Interviewer: The target is a glyoxalase-like domain-containing protein from bacteria, and the sequence here may be one domain of it: MPEPKTAKNRLHIDIRVPGHGGAEERWARIKTEAERLVRAGGTVVEEVDRHHVVMADPEGNEFCVGAAPAS
The binder is an antibody Fv, heavy chain H: and light chain L:, each numbered straight through from its first residue. The starting design is: VH: QVKLQQSGAEFVKAGASVKLSCKTSGYPISKQLLHWVKQSPGQGLEWIGEILEALNSINYNQKFKGKATLTVDKSSSTAYMHLNSLTSEDSAVYYCTSWQGPNASWGQGTTVTVSS VL: DIELTQSPLSLPVSLGDQASISCTSSQSLLDFHGKNLLHWYLQKPGQSPKLLIYTVSNRASGVPDRFSGSGSGTDFTLKISRVEAADLGIYFCSQDLIPPFTFGGGTKLEIK

Predicted complex (target, then binder):
């Protein structure tokens, strides 16, 4: 979902995939979750620098899939 | 409304290779998560793998690694599955299918018959 | 691999009967969002499989309400309240939680 406030926007990750490892392992988990969301009816809007995936739900509402904060 | 049109039946000799095609319409192929499924007489349905061009993602069932190779050609809106080193055990109907929530589309299937 | 076991393998019915088909998974199909990723397909003679029910209980587009699904975890059921001729064929359950994605062995719904 987009940021509802009118203040300066920051990157907003709506779905945070947990796990450990480096950038490649994190990207693999993000792709796996995005694929699961496609099977559930979502669509891929945009892949951003192997950091997150912008998705849309069946109603067209956009959201981001990325990694959970690092441990 | 995704439509999947598969190539015609294949009659091939053991040891040969075959490349099956799945032409899509109604939605950009790059954004479709396409699966391939094998149906053997008496063995039911087996998932071969999936491909999503938008994320440069290909996942295989380990049973089919080395047997099957999945690709997508965006310019022709066509997905391909290449099967190598065919044996009689590869004789089956092969489906391409797009799974997306309440909307699952299946191709009509391609029959592959492998002769010894 | 997740094994899906269907019961019965053959289900003879009369038109108008209620039918019930079981699918048991070798492990839980619950994902981290709290959804059970279990689906049902019907394959009529000479046709490709067609999605009936997704995520346990949601009917696919155009599927009549006499089809219903239930269950959670490892045990799932498909029910048909009044069997019609168009319902005859082979029913498969499937899972897409853990690759390789797998299918049940099928249940043939046929006339007595």
């Amino acid at each position: 979902m987009p940021e509802p406030k009118t203040a300066k926007n920051r990157l907003h990750i709506d779905i945070r995939v947990p796990g450990h490892g480096g950038a490649e392992e994190r990207w693999a988990r993000i792709k796996t979750e995005a694929e699961r969301l496609v099977r559930a009816g979502g669509t891929v809007v945009e892949e951003v620098d192997r950091h997150h995936v912008v998705m849309a739900d069946p109603e067209g509402n956009e959201f981001c899939v990325g990694a959970a904060p690092a441990s | 409304q995704v439509k999947l049109q598969q190539s015609g039946a294949e009659f091939v000799k053991a040891g040969a290779s075959v490349k099956l095609s799945c032409k899509t319409s109604g939605y950009p192929i790059s954004k479709q998560l396409l699966h391939w499924v094998k149906q053997s007489p008496g063995q039911g349905l087996e998932w071969i793998g999936e491909i999503l061009e938008a994320l440069n993602s290909i996942n295989y069932n380990q049973k089919f690694k080395g047997k099957a190779t999945l690709t997508v050609d965006k310019s022709s809106s066509t997905a391909y599955m290449h099967l190598n080193s065919l044996t009689s055990e590869d004789s089956a109907v092969y489906y391409c299918t797009s799974w997306q929530g309440p909307n699952a589309s299946w191709g009509q299937g391609t029959t592959v018959t492998v002769s010894s | 691999d997740i094994e899906l076991t269907q019961s019965p393998l053959s289900l003879p019915v009369s038109l108008g009967d209620q039918a019930s088909i079981s699918c048991t998974s070798s492990q839980s199909l619950l994902d981290f969002h709290g959804k059970n990723l279990l689906h049902w397909y019907l394959q009529k003679p000479g046709q490709s499989p067609k999605l009936l029910i997704y995520t346990v209980s949601n009917r696919a587009s155009g599927v009549p309400d006499r089809f219903s699904g239930s269950g959670s975890g490892t045990d799932f059921t498909l029910k048909i309240s009044r069997v019609e001729a168009a319902d005859l064929g082979i029913y498969f359950c499937s899972q897409d939680l853990i690759p390789p994605f797998t299918f049940g062995g099928g249940t043939k719904l046929e006339i007595k």
How does it sit?

Designer: Both chains lie across the target's helical stretch from Trp27 to Ala40, and the heavy chain also reaches the strands around Val44 and Val53. H:Leu55 rests among target Lys31, Val44, Glu47 and Val53. H:Ser57 and H:Asn59 hydrogen-bond to target Glu35. H:Glu50 and L:Asp96 both form salt bridges with target Arg39, though H:Glu50 also sits near the like-charged Glu35. L:Phe101 lies against Arg39, and L:Leu37 against Arg36. All of this is computed: the structures are models, and each binding outcome is a prediction scored from them, not a measurement.

Interviewer: The first candidate combines H:tyrosine 27 to phenylalanine with L:aspartate 96 to glycine. How is it predicted to fare against the best design so far, which is the start?

Designer: It is predicted to fare worse, so the start stands. L:Asp96 had a salt bridge and a backbone hydrogen bond to target Arg39; L:Gly96 keeps only a faint contact. Glycine has no side chain to carry a charge, which may contribute. H:Phe27 settles against target Thr43, which H:Tyr27 only grazed. The two effects can't be separated.

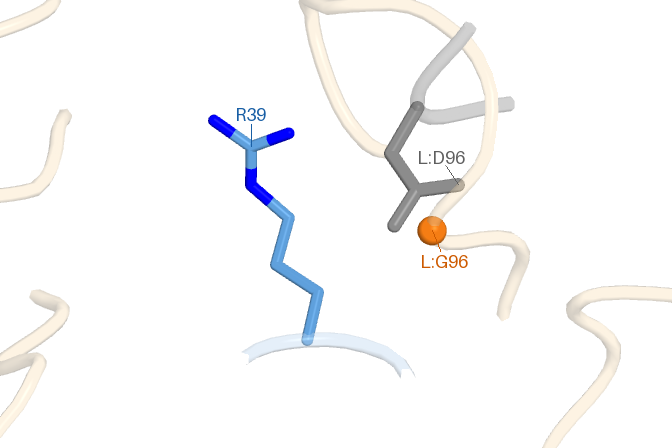
L:aspartate 96 to glycine beside target Arg39, with the old side chain gray, the new one orange and the target blue. Here and below, any dashes link polar atoms that lie close in one sampled model; some don't hold up in repeat predictions, and the text doesn't count them.

Interviewer: From the start again: H:lysine 31 to phenylalanine and H:glutamate 50 to tyrosine. Is this pair predicted to compromise binding?

Designer: Yes, the prediction is that it does, and the start is kept. H:Tyr50 hydrogen-bonds to target Glu35 and removes a like-charge clash, but it gives up the salt bridge with Arg39. H:Phe31 gains contact with Val44. Elsewhere, H:Asn59 loses its hydrogen bond to Glu35 and H:Leu55 its contact with Lys31. Losing a charge partner for Arg39 is one plausible cost, though the pair was tested together.

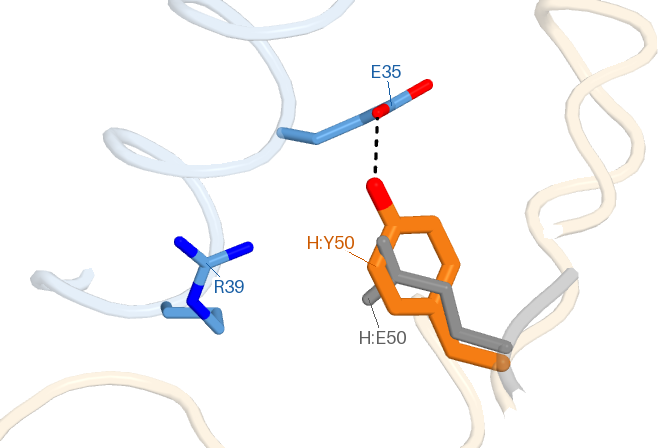
H:glutamate 50 to tyrosine, near target Glu35 and Arg39.

Interviewer: Next, H:serine 57 to tyrosine with H:glycine 101 to arginine. Is that candidate a predicted improvement?

Designer: No, it's a large step backward in the predictions, and the start remains the base. H:Tyr57 touches target Lys31 and Glu35 but lacks the serine's hydrogen bond to Glu35. H:Arg101 makes more contact with Arg39 than glycine did, including a side-chain hydrogen bond to its backbone, yet it sets two positive charges close together. That repulsion may hurt. H:Trp99 also loses Arg39, and L:Phe32 loses Glu33.

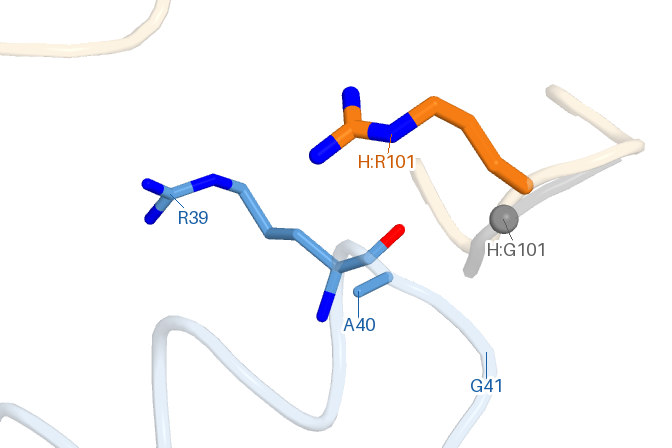
H:glycine 101 to arginine, near target Arg39, Ala40 and Gly41.

Interviewer: What about H:leucine 52 to lysine plus L:phenylalanine 32 to leucine? Is the binder expected to engage the target more strongly?

Designer: No, far less strongly, by prediction, so the start is retained. H:Leu52 lightly touched target Glu35 and Val44, and L:Phe32 lay against Glu33. The model can't place either replacement reliably, so there are no new contacts to interpret. A charged lysine near nonpolar Val44 is a possible problem, but the result belongs to the pair.

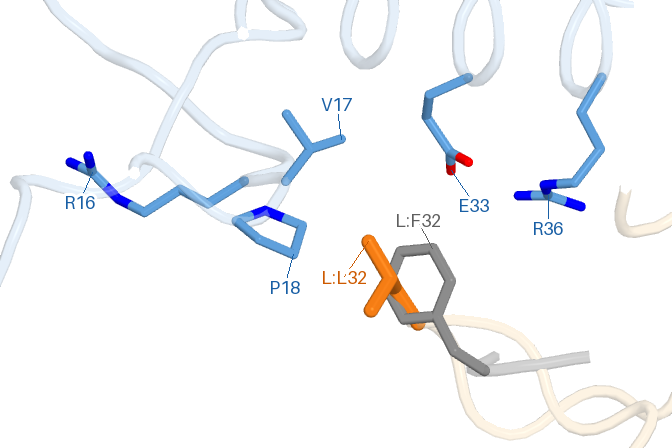
L:phenylalanine 32 to leucine, in the region of target Arg16, Val17, Pro18, Glu33 and Arg36.

Interviewer: Still from the start, H:histidine 35 to asparagine joins H:leucine 52 to tyrosine. If it were built, would you expect it to beat the best design so far?

Designer: Probably not; it is predicted to fall short, and the start holds. H:Tyr52 gains real contact with target Glu35, Val38 and Val44, while H:Asn35 touches Arg39 as lightly as histidine did. Against that, H:Leu55 loses Glu47, H:Asn59 loses its hydrogen bond to Glu35, and L:Asp96 loses its backbone hydrogen bond to Arg39. Those losses may outweigh the gain.

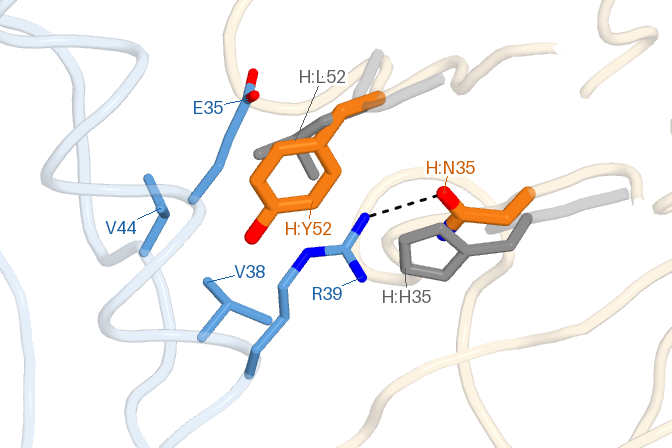
H:leucine 52 to tyrosine and H:histidine 35 to asparagine, near target Glu35, Val38, Arg39 and Val44.

Interviewer: Now L:leucine 37 to phenylalanine and L:aspartate 96 to asparagine, on the same start. Characterise the predicted effect on binding.

Designer: Neutral: predicted binding is about unaltered, and the start carries on. L:Phe37 shifts from target Arg36 to Ala40. L:Asn96 still touches Arg39 but, being uncharged, can't keep the salt bridge. L:His33 loses its hydrogen bond to Glu33 as well. The contacts don't show what makes up for these losses.

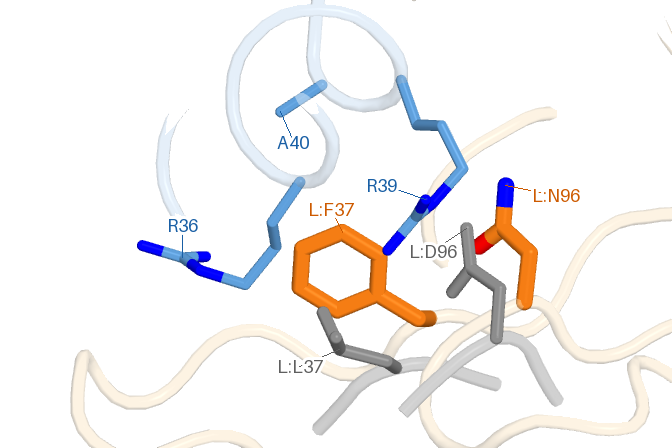
L:aspartate 96 to asparagine and L:leucine 37 to phenylalanine, near target Arg36, Arg39 and Ala40.

Interviewer: The next mutations to the start are H:leucine 52 to phenylalanine and H:alanine 54 to isoleucine. How is this candidate predicted to fare?

Designer: It is predicted to fare better, and it becomes the best design so far. H:Phe52 moves from light contact to lying firmly against target Glu35, Val38 and Val44. H:Ile54 stays on Val44 with a larger nonpolar side chain than alanine's. More nonpolar surface against the two valines probably helps, though neither mutation was tested alone. H:Lys31 also gains a side-chain hydrogen bond to Val45's backbone.

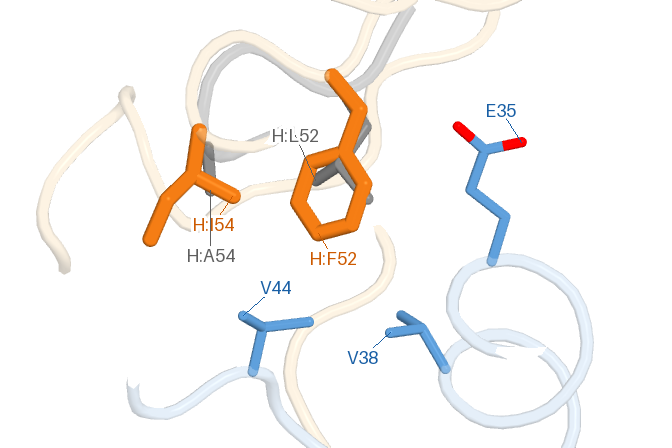
H:leucine 52 to phenylalanine and H:alanine 54 to isoleucine, near target Glu35, Val38 and Val44.

Interviewer: Building on that design, H:isoleucine 54 goes to valine and L:phenylalanine 101 to tyrosine. Is binding predicted to be compromised?

Designer: Yes, predicted binding is weaker, so the isoleucine and phenylalanine stay. H:Val54 still meets target Val44, but it is smaller and may cover less of it. L:Tyr101 only skims Arg39, where phenylalanine had firm contact. H:Glu50 also loses its salt bridge with Arg39. The blame can't be divided between the two.

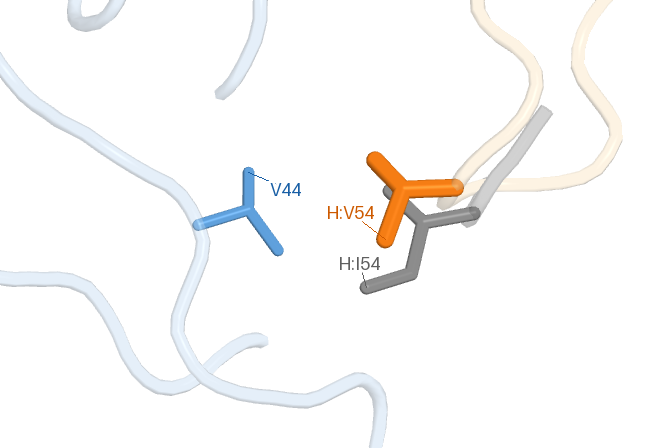
H:isoleucine 54 to valine, facing target Val44.

Interviewer: On the same design, consider L:phenylalanine 32 to methionine with L:aspartate 96 to glycine. Is it a predicted improvement?

Designer: No, it's predicted to be on par, and the best design so far is unchanged. L:Met32 only brushes target Glu33, and H:Leu33 loses Glu35 and Arg39. L:Gly96 drops the salt bridge with Arg39 but keeps the backbone hydrogen bond, which needs no side chain. That may soften the loss.

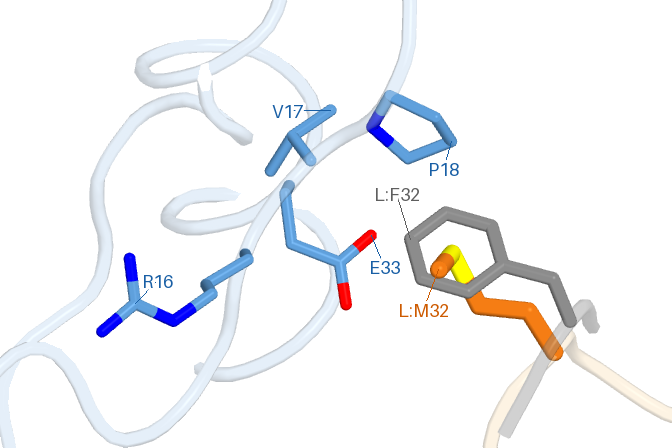
L:phenylalanine 32 to methionine, near target Arg16, Val17, Pro18 and Glu33.

Interviewer: Then H:leucine 33 to methionine and L:histidine 33 to tyrosine. Will they let the binder engage more strongly, by prediction?

Designer: No, about as strongly, so neither is carried forward. H:Met33 keeps leucine's contacts with target Glu35, Val38 and Arg39, as one nonpolar side chain replacing another plausibly would. L:Tyr33 retains the hydrogen bond to Glu33 and rests against it, but leaves Ile15. H:Gln100 gains a hydrogen bond to Gly42's backbone, while H:Asn59 loses its bond to Glu35.

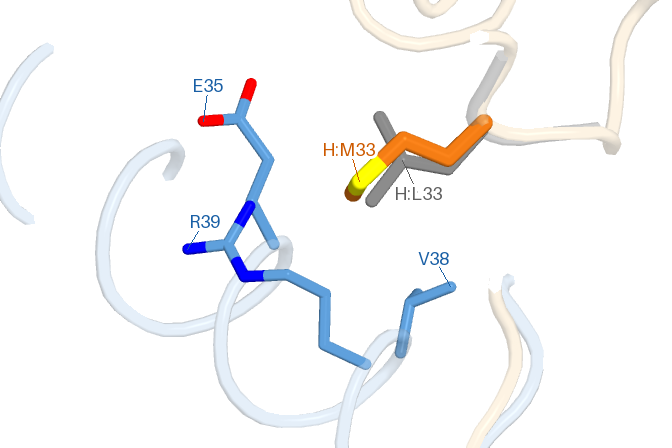
H:leucine 33 to methionine, near target Glu35, Val38 and Arg39.

Interviewer: Keep L:histidine 33 to tyrosine, but pair it with L:aspartate 96 to tryptophan. Were it built, would you expect it to beat the best design so far?

Designer: Probably not; the prediction has them about even, and the earlier design stays. L:Tyr33 now spans target Ile15, Glu33 and Arg36, and keeps its hydrogen bond to Glu33. L:Trp96 lies against Arg39 without the salt bridge or backbone hydrogen bond. H:Leu33 and L:Phe32 also lose contacts, so the wider reach of tyrosine may simply be offset.

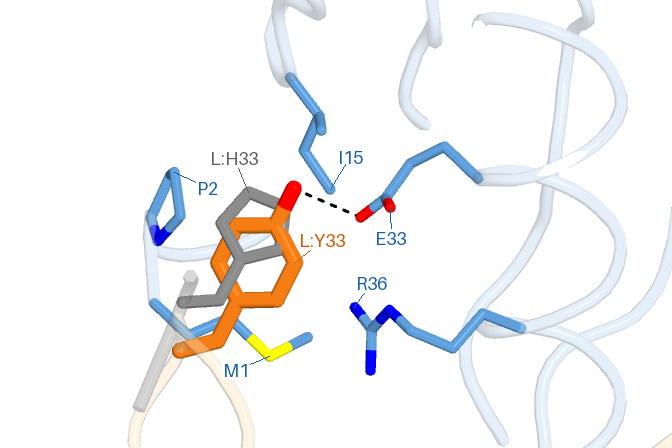
L:histidine 33 to tyrosine, near target Met1, Pro2, Ile15, Glu33 and Arg36.

Interviewer: Another candidate has L:tyrosine 54 to asparagine, in the framework, and L:phenylalanine 101 to arginine. Characterise its predicted effect.

Designer: Unfavourable: predicted binding suffers, and both original residues remain. L:Tyr54 sat against target Ala40; asparagine makes only loose contact there. L:Arg101 finds no steady partner, whereas phenylalanine lay on Arg39. Putting a positive charge near Arg39 is a likely drawback, but the smaller residue at L:54 may matter too.

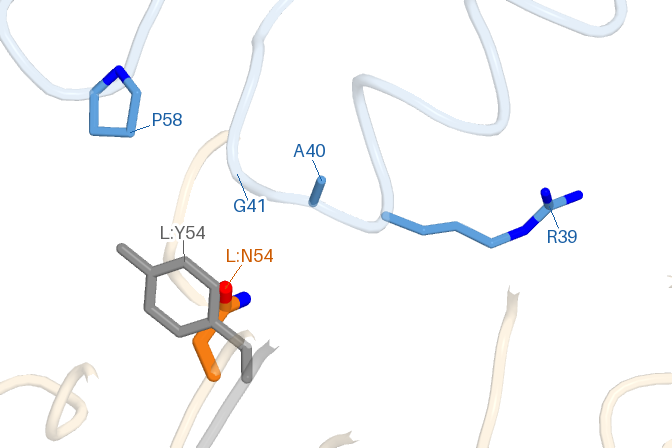
L:tyrosine 54 to asparagine, near target Arg39, Ala40, Gly41 and Pro58.

Interviewer: How about L:leucine 37 to isoleucine together with L:phenylalanine 101 to asparagine? How is that predicted to fare?

Designer: Far worse, according to the prediction, so the best design so far is untouched. L:Leu37 had firm contact with target Arg36 and Ala40, and isoleucine barely meets Arg39 and Ala40. L:Asn101 likewise loses phenylalanine's hold on Arg39. Asparagine is smaller and has no aromatic ring, a plausible part of the cost. The pair leaves each share unknown.

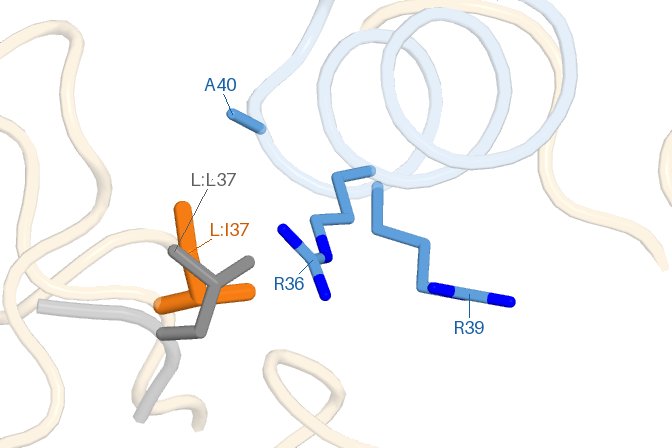
L:leucine 37 to isoleucine, near target Arg36, Arg39 and Ala40.

Interviewer: Back on the heavy chain, H:leucine 55 to arginine comes with H:serine 57 to glycine. Is binding predicted to be compromised?

Designer: Yes, badly, in the predictions, and neither mutation is kept. H:Leu55 nestled among target Trp27, Lys31, Glu47 and Val53, and H:Ser57 hydrogen-bonded to Glu35. Neither new residue is placed reliably, so its contacts can't be read. Glycine has no side chain to replace serine's hydrogen bond, and that may be part of the loss.

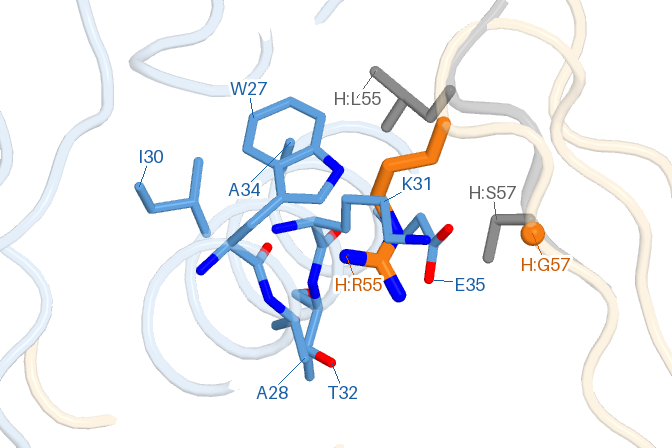
H:leucine 55 to arginine and H:serine 57 to glycine, laid onto the earlier design's pose, near target Trp27, Ala28, Ile30, Lys31, Thr32, Ala34 and Glu35.

Interviewer: H:leucine 33 to methionine returns, now with H:glycine 101 to threonine. Is this a predicted improvement?

Designer: No, it's predicted to be on par, so leucine and glycine stay for now. H:Met33 again reproduces leucine's contacts. H:Thr101 makes backbone hydrogen bonds with target Arg39 and Gly41, and its side chain bonds to Arg39's backbone. Meanwhile H:Phe52 loses Glu35, and L:Leu37 loses Arg36. Gains and losses may roughly cancel.

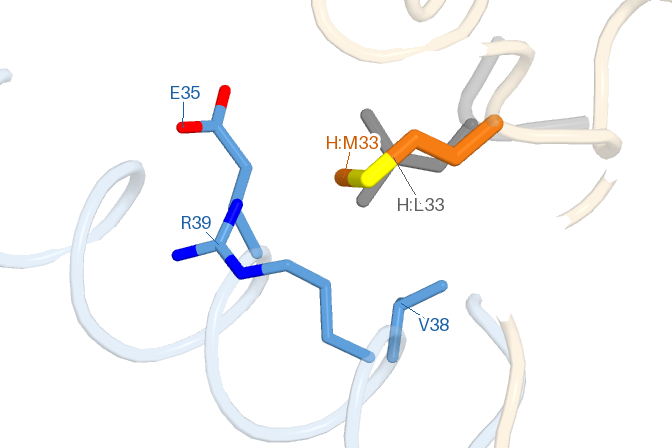
H:leucine 33 to methionine, near target Glu35, Val38 and Arg39.

Interviewer: Take H:lysine 31 to glycine and L:aspartate 31 to asparagine. Is stronger engagement predicted?

Designer: No, less strong, by prediction, and the best design so far is kept. H:Lys31 loses its hydrogen bond to target Val45's backbone, since glycine has no side chain to make it. L:Asp31 lay against Arg36; uncharged asparagine has no steady contact. Either loss could matter, and the pair doesn't say which.

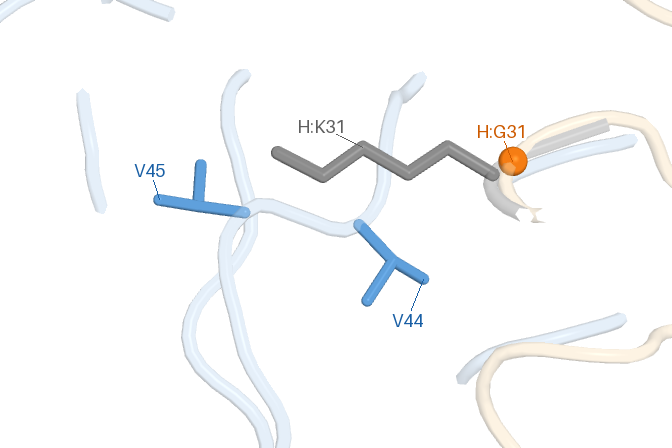
H:lysine 31 to glycine, near target Val44 and Val45.

Interviewer: Now H:glycine 101 to leucine and H:asparagine 103 to glutamate. If built, would you expect this candidate to win?

Designer: Most likely, yes: it is predicted to bind better, and it becomes the best design so far. H:Leu101 gains contact with target Ala40 and a backbone hydrogen bond with Arg39. H:Gln100 now meets Gly41 and bonds to Gly42's backbone. A nonpolar side chain against alanine is a sensible match. Position H:103 has no steady target contact before or after, so its role is unclear.

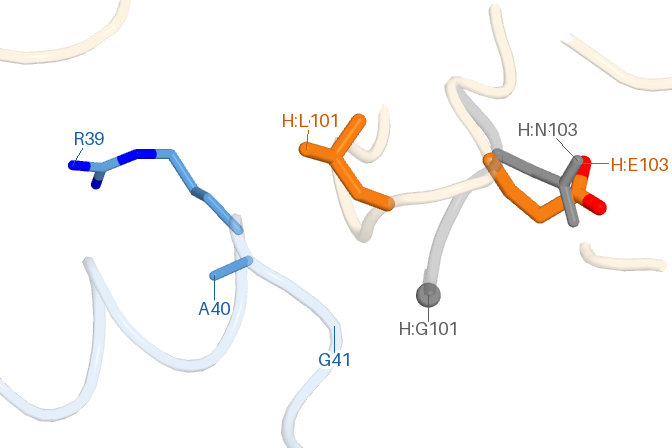
H:glycine 101 to leucine and H:asparagine 103 to glutamate, with the old binder laid onto the new pose, near target Arg39, Ala40 and Gly41.

Interviewer: On top of that, H:glutamine 32 to isoleucine and H:asparagine 56 to leucine. Characterise the predicted effect.

Designer: Favourable: predicted binding improves, and both are carried forward. The contacts don't explain it. H:32 has no steady target contact with either residue, and H:56 stays at the edge of target Lys31 both times.

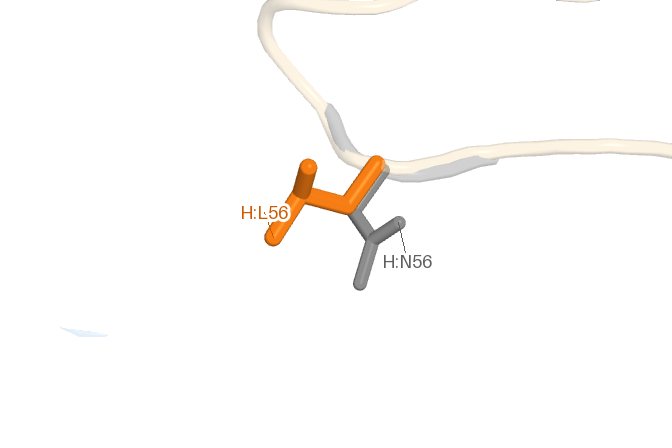
H:asparagine 56 to leucine, with no target residue close enough to be drawn.

Interviewer: Which design is the overall best?

Designer: That last candidate, predicted to bind far better than the start. Whether it really binds is unknown. Its sequence is: VH: QVKLQQSGAEFVKAGASVKLSCKTSGYPISKILLHWVKQSPGQGLEWIGEIFEILLSINYNQKFKGKATLTVDKSSSTAYMHLNSLTSEDSAVYYCTSWQLPEASWGQGTTVTVSS VL: DIELTQSPLSLPVSLGDQASISCTSSQSLLDFHGKNLLHWYLQKPGQSPKLLIYTVSNRASGVPDRFSGSGSGTDFTLKISRVEAADLGIYFCSQDLIPPFTFGGGTKLEIK

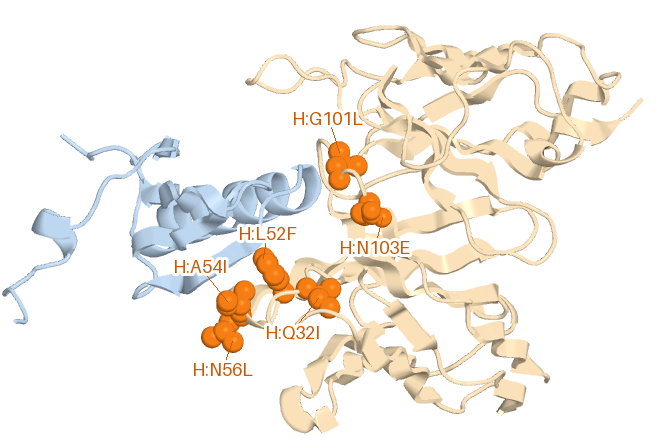
The whole final complex, with the target pale blue, the binder pale orange and the side chains that differ from the start as orange spheres.

Interviewer: So what does this target want from a binder?

Designer: The predictions favor nonpolar side chains facing the valines. At H:52, phenylalanine is in the winning pair, while tyrosine and lysine appear in losing ones. At H:54, isoleucine looks preferable to the smaller valine. H:Leu55 suits its pocket, and arginine there coincides with a large loss. H:Leu101 suits Ala40, whereas arginine near Arg39 looks risky.

Around Glu35, keep the small, hydrogen-bonding H:Ser57: both tyrosine and glycine come with large losses, though always alongside another mutation. Around Arg39, keep L:Phe101, since tyrosine, arginine and asparagine all appear in weaker candidates. L:Asp96 offers a salt bridge, but it seems replaceable: asparagine, tryptophan and even glycine each occur in a candidate predicted to be on par, although glycine also occurs in a worse one.

H:33 accepts leucine or methionine, and L:33 histidine or tyrosine, without a clear predicted gain. H:Lys31 and L:Asp31 are worth keeping until each is tested alone. Above all, avoid placing positive charge against Arg39 or giving up nonpolar contact near the valines. Since every candidate carried paired mutations, treat these as leads to test singly.